# Substitutions in a minibinder against a MaoC family dehydratase

The target is a MaoC family dehydratase from Nostocales.

Target sequence: MAQELQRDREQVHNVVNSITPVSVGEKIVRQMRLNEREISQFAHLVGDPNLLHHDAEYARKTRFGSIIVCGPHISSLMMGLAAQHFSQNYAIVGLDFSIQFLKAIKARELIDMEWEVVGTQYKDSLNGEILDLKGKITNEQGVIAVKSHSKVLVTKEF

Starting binder sequence: SFYFGNFRFSFRFPDDVTMEDLKRKYRELRRLLREARRRGDPELTAAYAMLLMIMFGVPPPLLN

Folding the sequences together gives this model.
Amino acid sequence: MAQELQRDREQVHNVVNSITPVSVGEKIVRQMRLNEREISQFAHLVGDPNLLHHDAEYARKTRFGSIIVCGPHISSLMMGLAAQHFSQNYAIVGLDFSIQFLKAIKARELIDMEWEVVGTQYKDSLNGEILDLKGKITNEQGVIAVKSHSKVLVTKEF
Amino acid sequence: SFYFGNFRFSFRFPDDVTMEDLKRKYRELRRLLREARRRGDPELTAAYAMLLMIMFGVPPPLLN
């Protein structure tokens, strides 16, 4: 009861119809590097003990030659990119997400992360806009290391 | 281990998911995260934190 009244008072007309000024073809981009400490800390957070993420001496002796970023870290960075872009004025919910890891991402390697908006649909039942996103990470050699897809709900009412 | 090659990760809500379904999942994950932290269980804490980050865009809970 009180929560419904507060929600009614805070409702904005634009949220009911369409809430994001987004165009098909819009790109959301970020360039970054991760150092060995950052990579190891996240791998510990997700419980991945693989020495490729933690031990530089061990990793040097493998075909990778250096510490590499774990998959959950990369997945979280990709969804975080979308969330950071929209979250200043809206809530974002991942409704559908898939990711494929094609090449390792090494410590200190410069990467370009990108989402492209390839579709939009207002969804009355979710009081928000569903965005179809196509994603990739490209390394500094111009090789696509990651491909991803997502459908995200963008809404003021979460 | 999660490194490259044939590794894939995905999740999907049903097409008929409701706003209440999404809110219920969010509240459930928040509750489970608080419980895992209170019990001092680092593996469950990491799992629930990761799900909140990926599914709901929640920033990492660096301070708990």

All structures and binding effects are computed predictions, not measurements.

1. The first variant has lysine in place of binder Arg12, serine in place of Met55 and methionine in place of Phe56. Arg12 lies against target Asp96, Met55 forms a backbone hydrogen bond with target Gly94, and Phe56 contacts target Val93 and Phe158. Per the model, affinity falls far below that of the starting design. No reliable pose emerges, so no single substitution can be blamed.

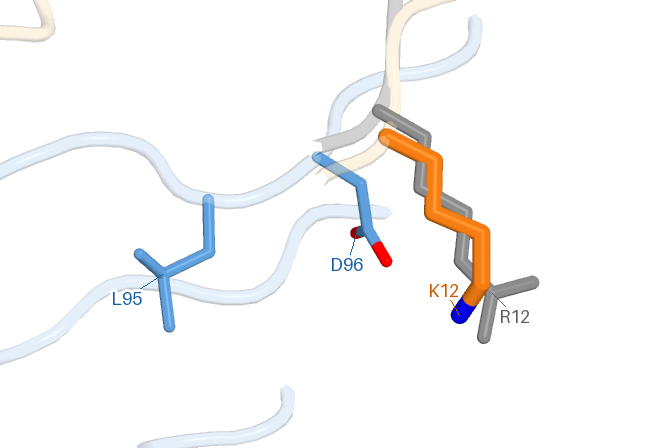
Lysine in place of Arg12 near target Leu95 and Asp96, with the old side chain gray, the new one orange and target residues blue. These views use one predicted model apiece and draw its polar contacts as dashes; the discussion ignores those that don't recur across predictions.

2. Leucine replaces Phe4, a loop residue against target Lys103 and Ala104. Glutamine replaces Asp15, which grazes target Lys123, and tyrosine replaces Met55. The calculation suggests poorer binding. The pose is uncertain and leaves the cause open.

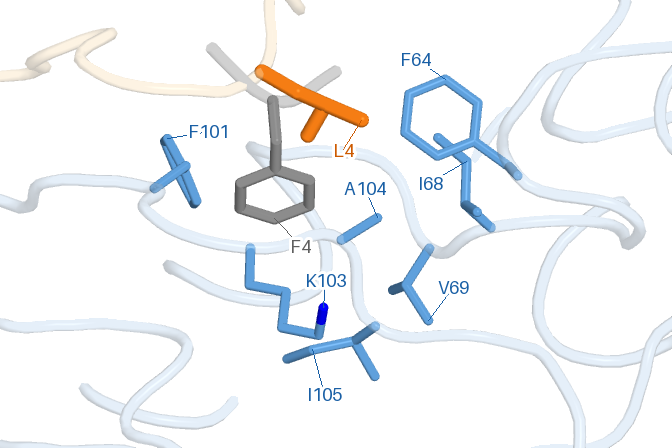
Leucine in place of Phe4, with target residues including Lys103 and Ala104.

3. Leucine takes the place of Phe2, which contacts target Pro72 and bonds to the Gly71 backbone. Glutamine takes the place of Gly57, which hardly reaches target Ala83 and Ile92. Given these substitutions, the variant is expected to surpass the starting design, and both are carried forward in the running best. Leu2 makes no stable contact, whereas Gln57 rests on Ala83 and Ile92, plausibly filling space that glycine leaves empty.

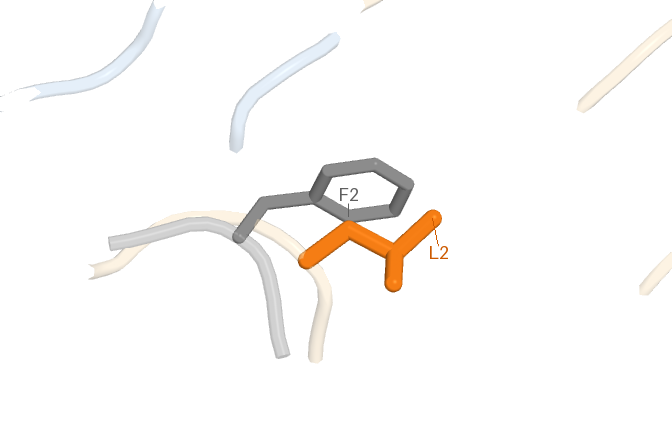
Leucine in place of Phe2, with the old binder laid onto the new pose and no target residue close enough to draw.

4. Asparagine replaces Phe11, a strand residue that covers target Gly94 through Phe97 and bonds to the Phe97 backbone. Threonine replaces Val17, at the fringe of target Leu126. With these in place, predicted binding is much weaker than for the running best. No pose is dependable, but losing a broad aromatic contact is the likelier cause.

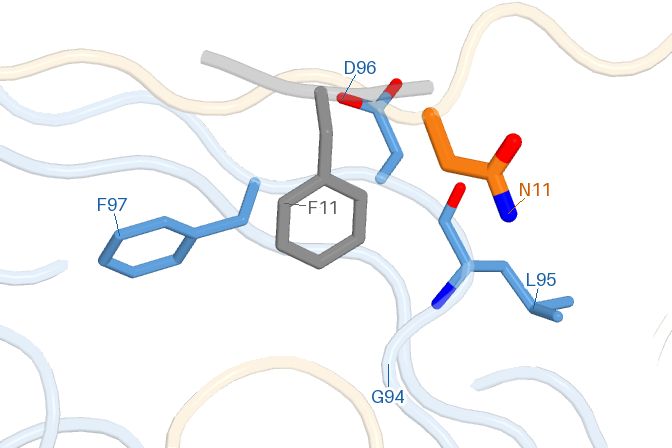
Asparagine in place of Phe11, laid onto the earlier pose beside target Gly94 through Phe97.

5. In the binder's second helix, threonine replaces Ala46, valine replaces Ile54 and tyrosine replaces Phe56. Ala46 bonds to the backbone of target Val46, Ile54 contacts target Ser75, Met79 and Phe97, and Phe56 contacts target Val93 and Phe158. The set is a predicted gain for binding and is kept. Val54 and Tyr56 retain the old partners, while Thr46 adds hydrogen bonds to the target backbone at Val46, Gly47 and Asp48 and touches Pro72. Its hydroxyl may suit this exposed backbone, though its effect is not isolated.

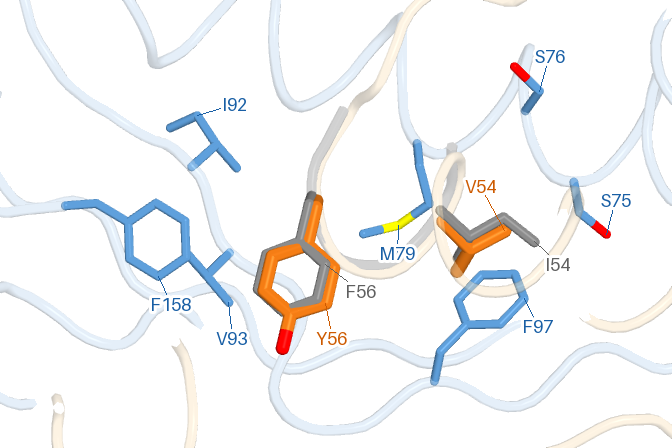
Valine in place of Ile54 and tyrosine in place of Phe56, with target Ser75, Met79, Val93, Phe97 and Phe158.

6. Tyrosine replaces Arg8, which lies against target Gln100, and phenylalanine replaces Met53, which sits among target Phe42, Val46, Pro72 and Ser76. Under this pair, computed affinity drops sharply. The model finds no convincing pose; a rigid ring may fit poorly where flexible methionine does.

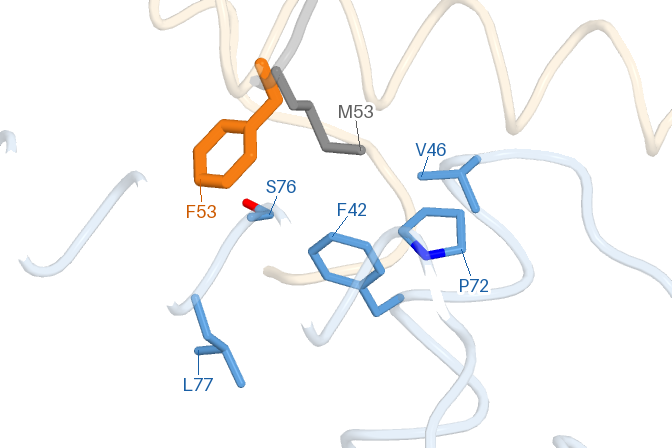
Phenylalanine in place of Met53, laid onto the earlier pose among target Phe42, Val46, Pro72 and Ser76.

7. Glutamine replaces Met50, which contacts target Pro72, and asparagine replaces Gln57, next to target Ala83 and Ile92. Per the model, the pair probably boosts affinity, and it joins the running best. Gln50 keeps Pro72 and adds a hydrogen bond to target Ser75, suggesting that an amide suits this partly polar site. Asn57 trades Ala83 for Met79, and binder Thr46 gives up some hydrogen bonding while packing closer to the target loop.

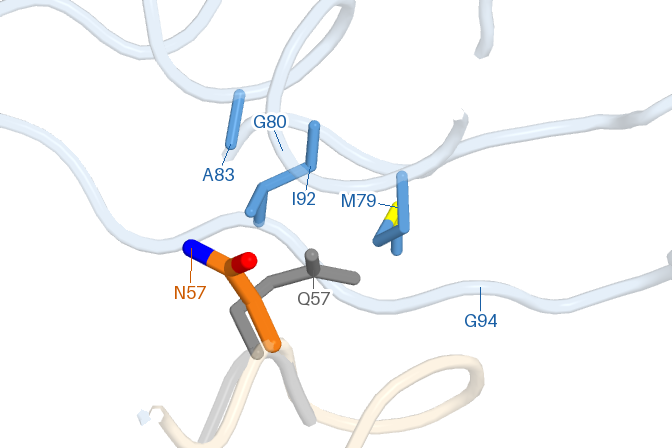
Asparagine in place of Gln57, with target Met79, Ala83 and Ile92.

8. Methionine replaces both Ser10, on the strand beside target Ser98, and Pro60, in a loop against target Phe42 and Leu45. The prediction points to poorer binding. The pose shifts: Met10 pairs with target Phe97, Met60 loses Phe42, and binder Phe7 and Arg8 leave target Phe101 and Gln100. Disturbed strand pairing may explain the loss.

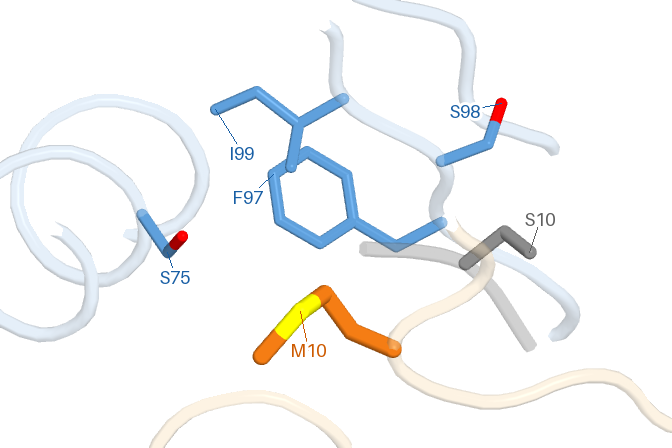
Methionine in place of Ser10, with target Phe97, Ser98 and Ile99.

9. Histidine replaces Phe13, which contacts target Leu95 and bonds to its backbone, and tyrosine replaces Pro60. Given these, the variant is expected to fall well short of the running best. His13 has no lasting contact, and Tyr60 bonds to the backbone of target Leu45 but loses Phe42. Binder Phe7 and Arg8 again lose their partners, so both ends of the strand appear to loosen.

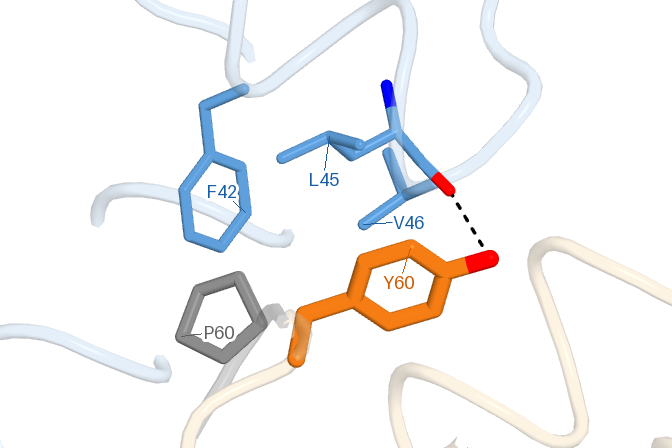
Tyrosine in place of Pro60, with target Phe42, Leu45 and Val46.

10. This variant has tyrosine in place of Arg8, isoleucine in place of Met53, and lysine in place of Tyr26, which only brushes target Phe158. With these in place, modelled binding is weaker. Positions 8 and 26 keep their contacts, but Ile53 loses target Val46 and Pro72. A branched side chain probably lacks methionine's reach.

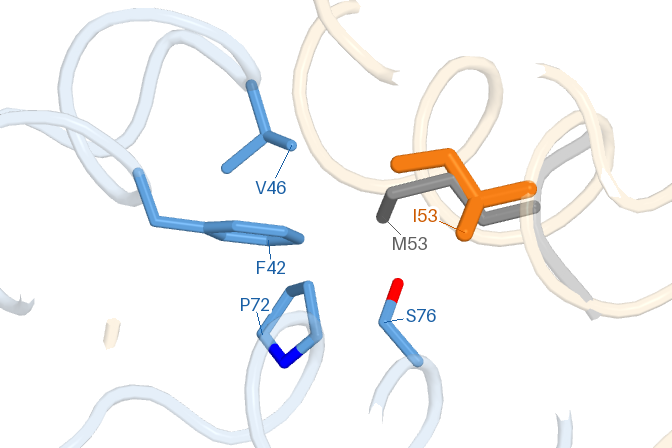
Isoleucine in place of Met53, with target Phe42, Val46, Pro72 and Ser76.

11. Tyrosine replaces both Phe4, now against target Arg63, and Arg12, which forms a salt bridge with target Asp96. The pair is a large predicted loss for binding. No trustworthy pose results, although tyrosine cannot supply the charge that pairs with Asp96.

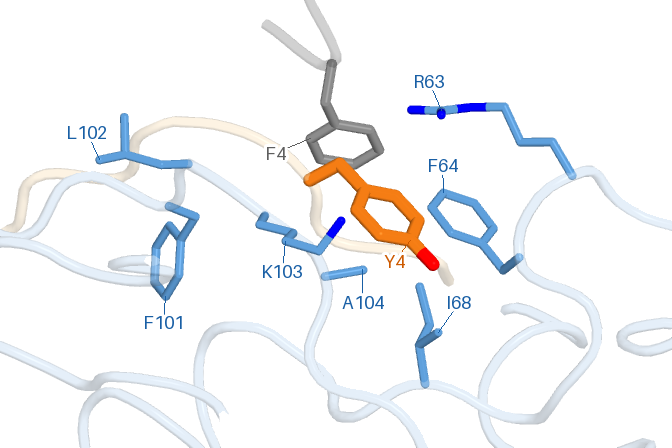
Tyrosine in place of Phe4, laid onto the earlier pose near target Arg63, Phe64 and Lys103.

12. Asparagine replaces Phe7, which contacts target Phe101 and bonds to its backbone. Tyrosine replaces Arg8, beside target Gln100, and phenylalanine replaces Tyr56, against target Val93 and Phe158. Under these substitutions, predicted affinity stays about level, and the running best stands. Asn7 keeps only the backbone bond, Tyr8 spreads over target Ser98 through Gln100, and Phe56 keeps both partners. Tyr8 thus seems tolerated, which implicates position 53 in variants 6 and 10.

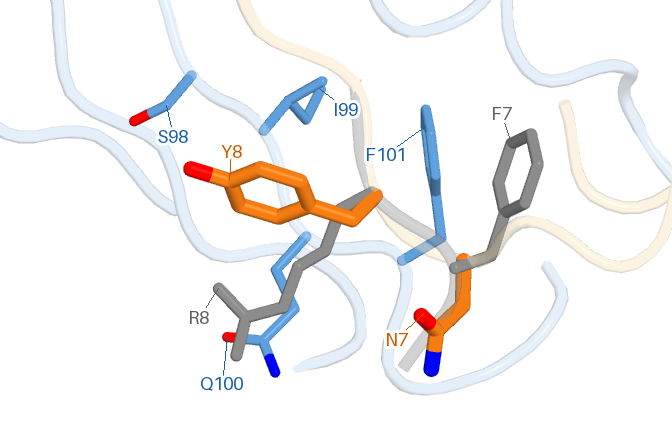
Tyrosine in place of Arg8 and asparagine in place of Phe7, with target Ser98 through Phe101.

13. Threonine replaces Val54, which contacts target Ser75 and Phe97. Phenylalanine replaces Tyr56, and glutamate replaces Pro61, which has no regular target partner. Per the model, affinity probably rises, and all three are carried forward. Thr54 and Phe56 keep the same neighbors, Glu61 just reaches target Leu45, and binder Tyr3 gains target Gly71. These small differences do not clearly explain the gain.

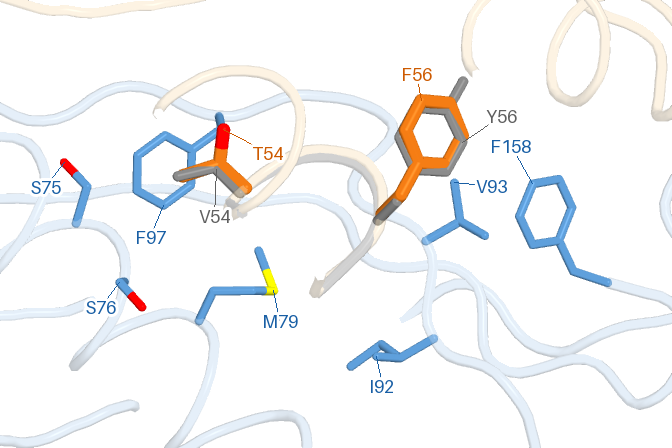
Threonine in place of Val54 and phenylalanine in place of Tyr56, with target Ser75, Val93, Phe97 and Phe158.

14. Phenylalanine replaces Leu22, in the first helix against target Val93 and Leu95, and alanine replaces Pro60, against target Phe42 and Leu45. The calculation suggests far poorer binding. With no reliable pose, crowding by the ring and loss of proline's rigidity both remain possible.

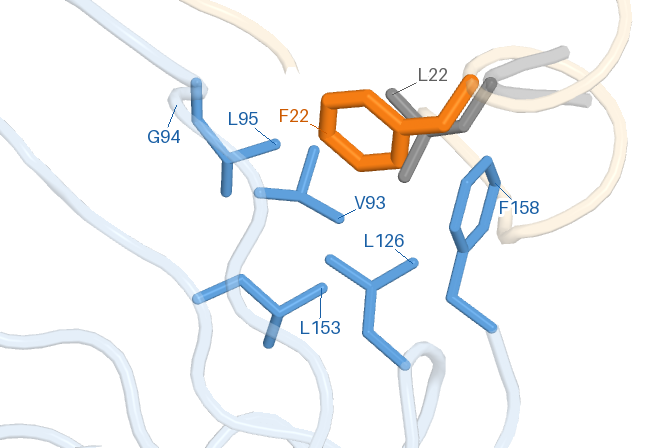
Phenylalanine in place of Leu22, laid onto the earlier pose near target Val93, Leu95 and Phe158.

15. Tyrosine replaces Phe11, over target Gly94 through Phe97, and Glu61, at the edge of target Leu45. Aspartate replaces Gln50, the hydrogen-bond partner of target Ser75. Given these, the variant is expected to bind less well than the running best. Contacts change little, and Asp50 still bonds to Ser75. Burying a charge at 50 or a hydroxyl at 11 may be costly.

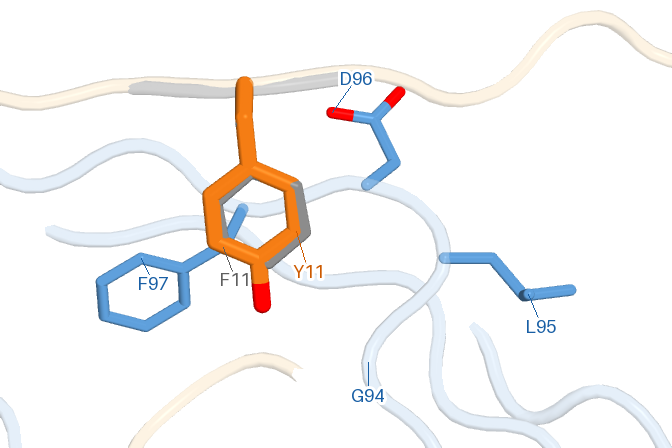
Tyrosine in place of Phe11, with target Gly94 through Phe97.

16. Glutamate replaces Phe9, which contacts target Phe97 and Ile99 and bonds to the Ile99 backbone. Aspartate replaces Phe13, on target Leu95, and alanine replaces Pro60. With these in place, predicted binding is far weaker. Ala60 keeps proline's contacts, but Glu9 pairs with Phe97 instead and Asp13 disengages. Acids presumably cannot hold the strand in register on this hydrophobic surface.

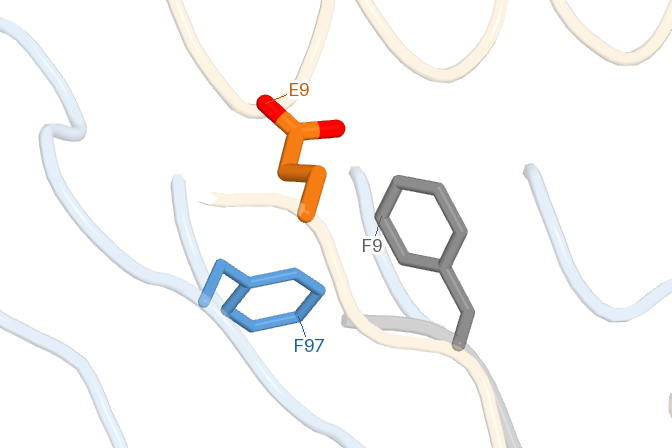
Glutamate in place of Phe9 beside target Phe97, with the old binder laid onto the new pose.

17. Tyrosine replaces Phe13, on target Leu95, and leucine replaces Met55, the backbone partner of target Gly94. The pair is a major predicted loss for binding. Both keep their backbone bonds, but Leu55 now presses on Gly94, while binder Phe11 loses Gly94 and Phe9 loses target Ile99. The branched leucine may displace the strand, although Tyr13 could contribute.

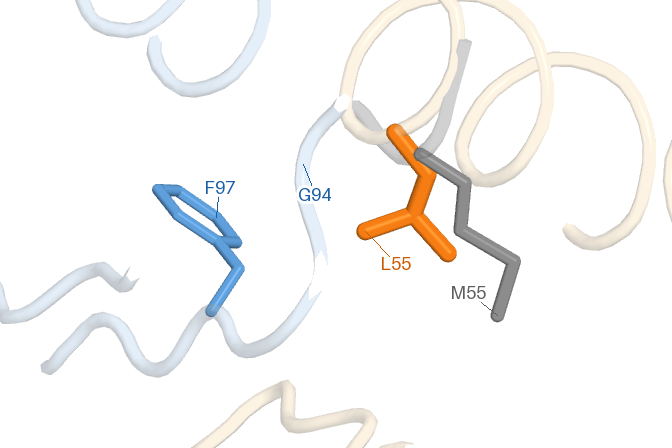
Leucine in place of Met55, with target Gly94 and Phe97.

18. Methionine replaces Gln50, which contacts target Pro72 and Ser75, and valine replaces Thr54, against target Ser75 and Phe97. Under this pair, computed affinity moves downward. Val54 keeps its contacts, but Met50 loses Ser75 and the hydrogen bond to it. Together with variant 7, this suggests a preference for neutral polar groups here.

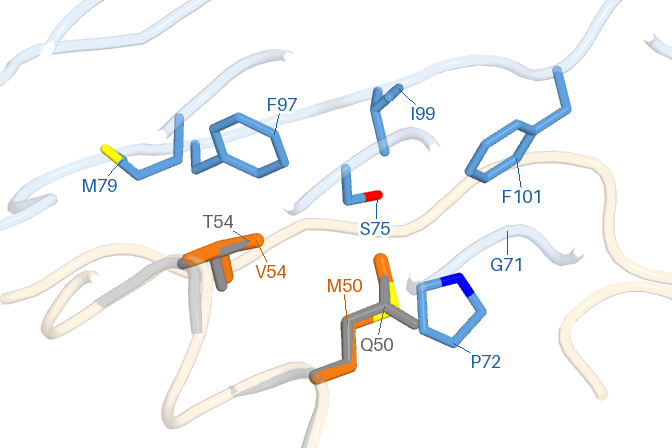
Methionine in place of Gln50 and valine in place of Thr54, with target Pro72, Ser75 and Phe97.

Variant 13 is the best overall, with a confidently modelled interface and far stronger predicted binding than the starting design. It differs from the start by Leu2, Thr46, Gln50, Thr54, Asn57 and Glu61.

Final binder sequence: SLYFGNFRFSFRFPDDVTMEDLKRKYRELRRLLREARRRGDPELTTAYAQLLMTMFNVPPELLN

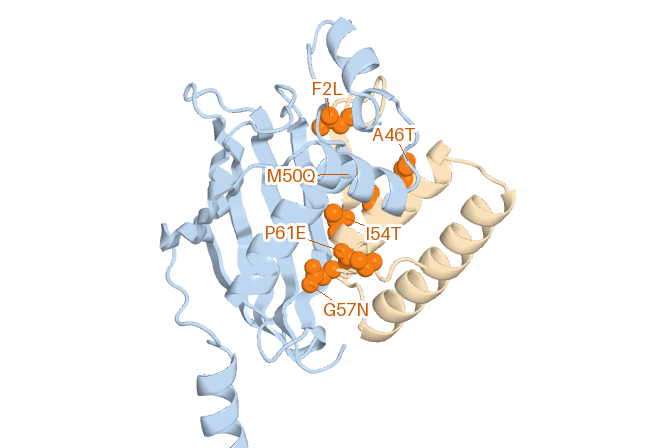
The final complex, with the target pale blue, the binder pale orange and side chains that differ from the start as orange spheres.

The predictions favor a binder strand that pairs with the target backbone from Leu95 to Phe101, with phenylalanines at binder positions 9, 11 and 13 and Arg12 opposite target Asp96. Binder positions 7 and 8 appear more tolerant. Binder Leu22 and an aromatic residue at 56 cover target Val93, and flexible methionines suit 53 and 55. Neutral polar side chains are favored at 46, beside the target's Val46 to Asp48 backbone, at 50 and 54, beside target Ser75, and at 57, beside target Met79 and Ile92.

The modelled losses argue against polar or charged replacements for the phenylalanines at 9, 11 and 13, against branched or aromatic residues at 53 and 55, and against replacing Pro60. Because every variant combines substitutions, these preferences remain inferences.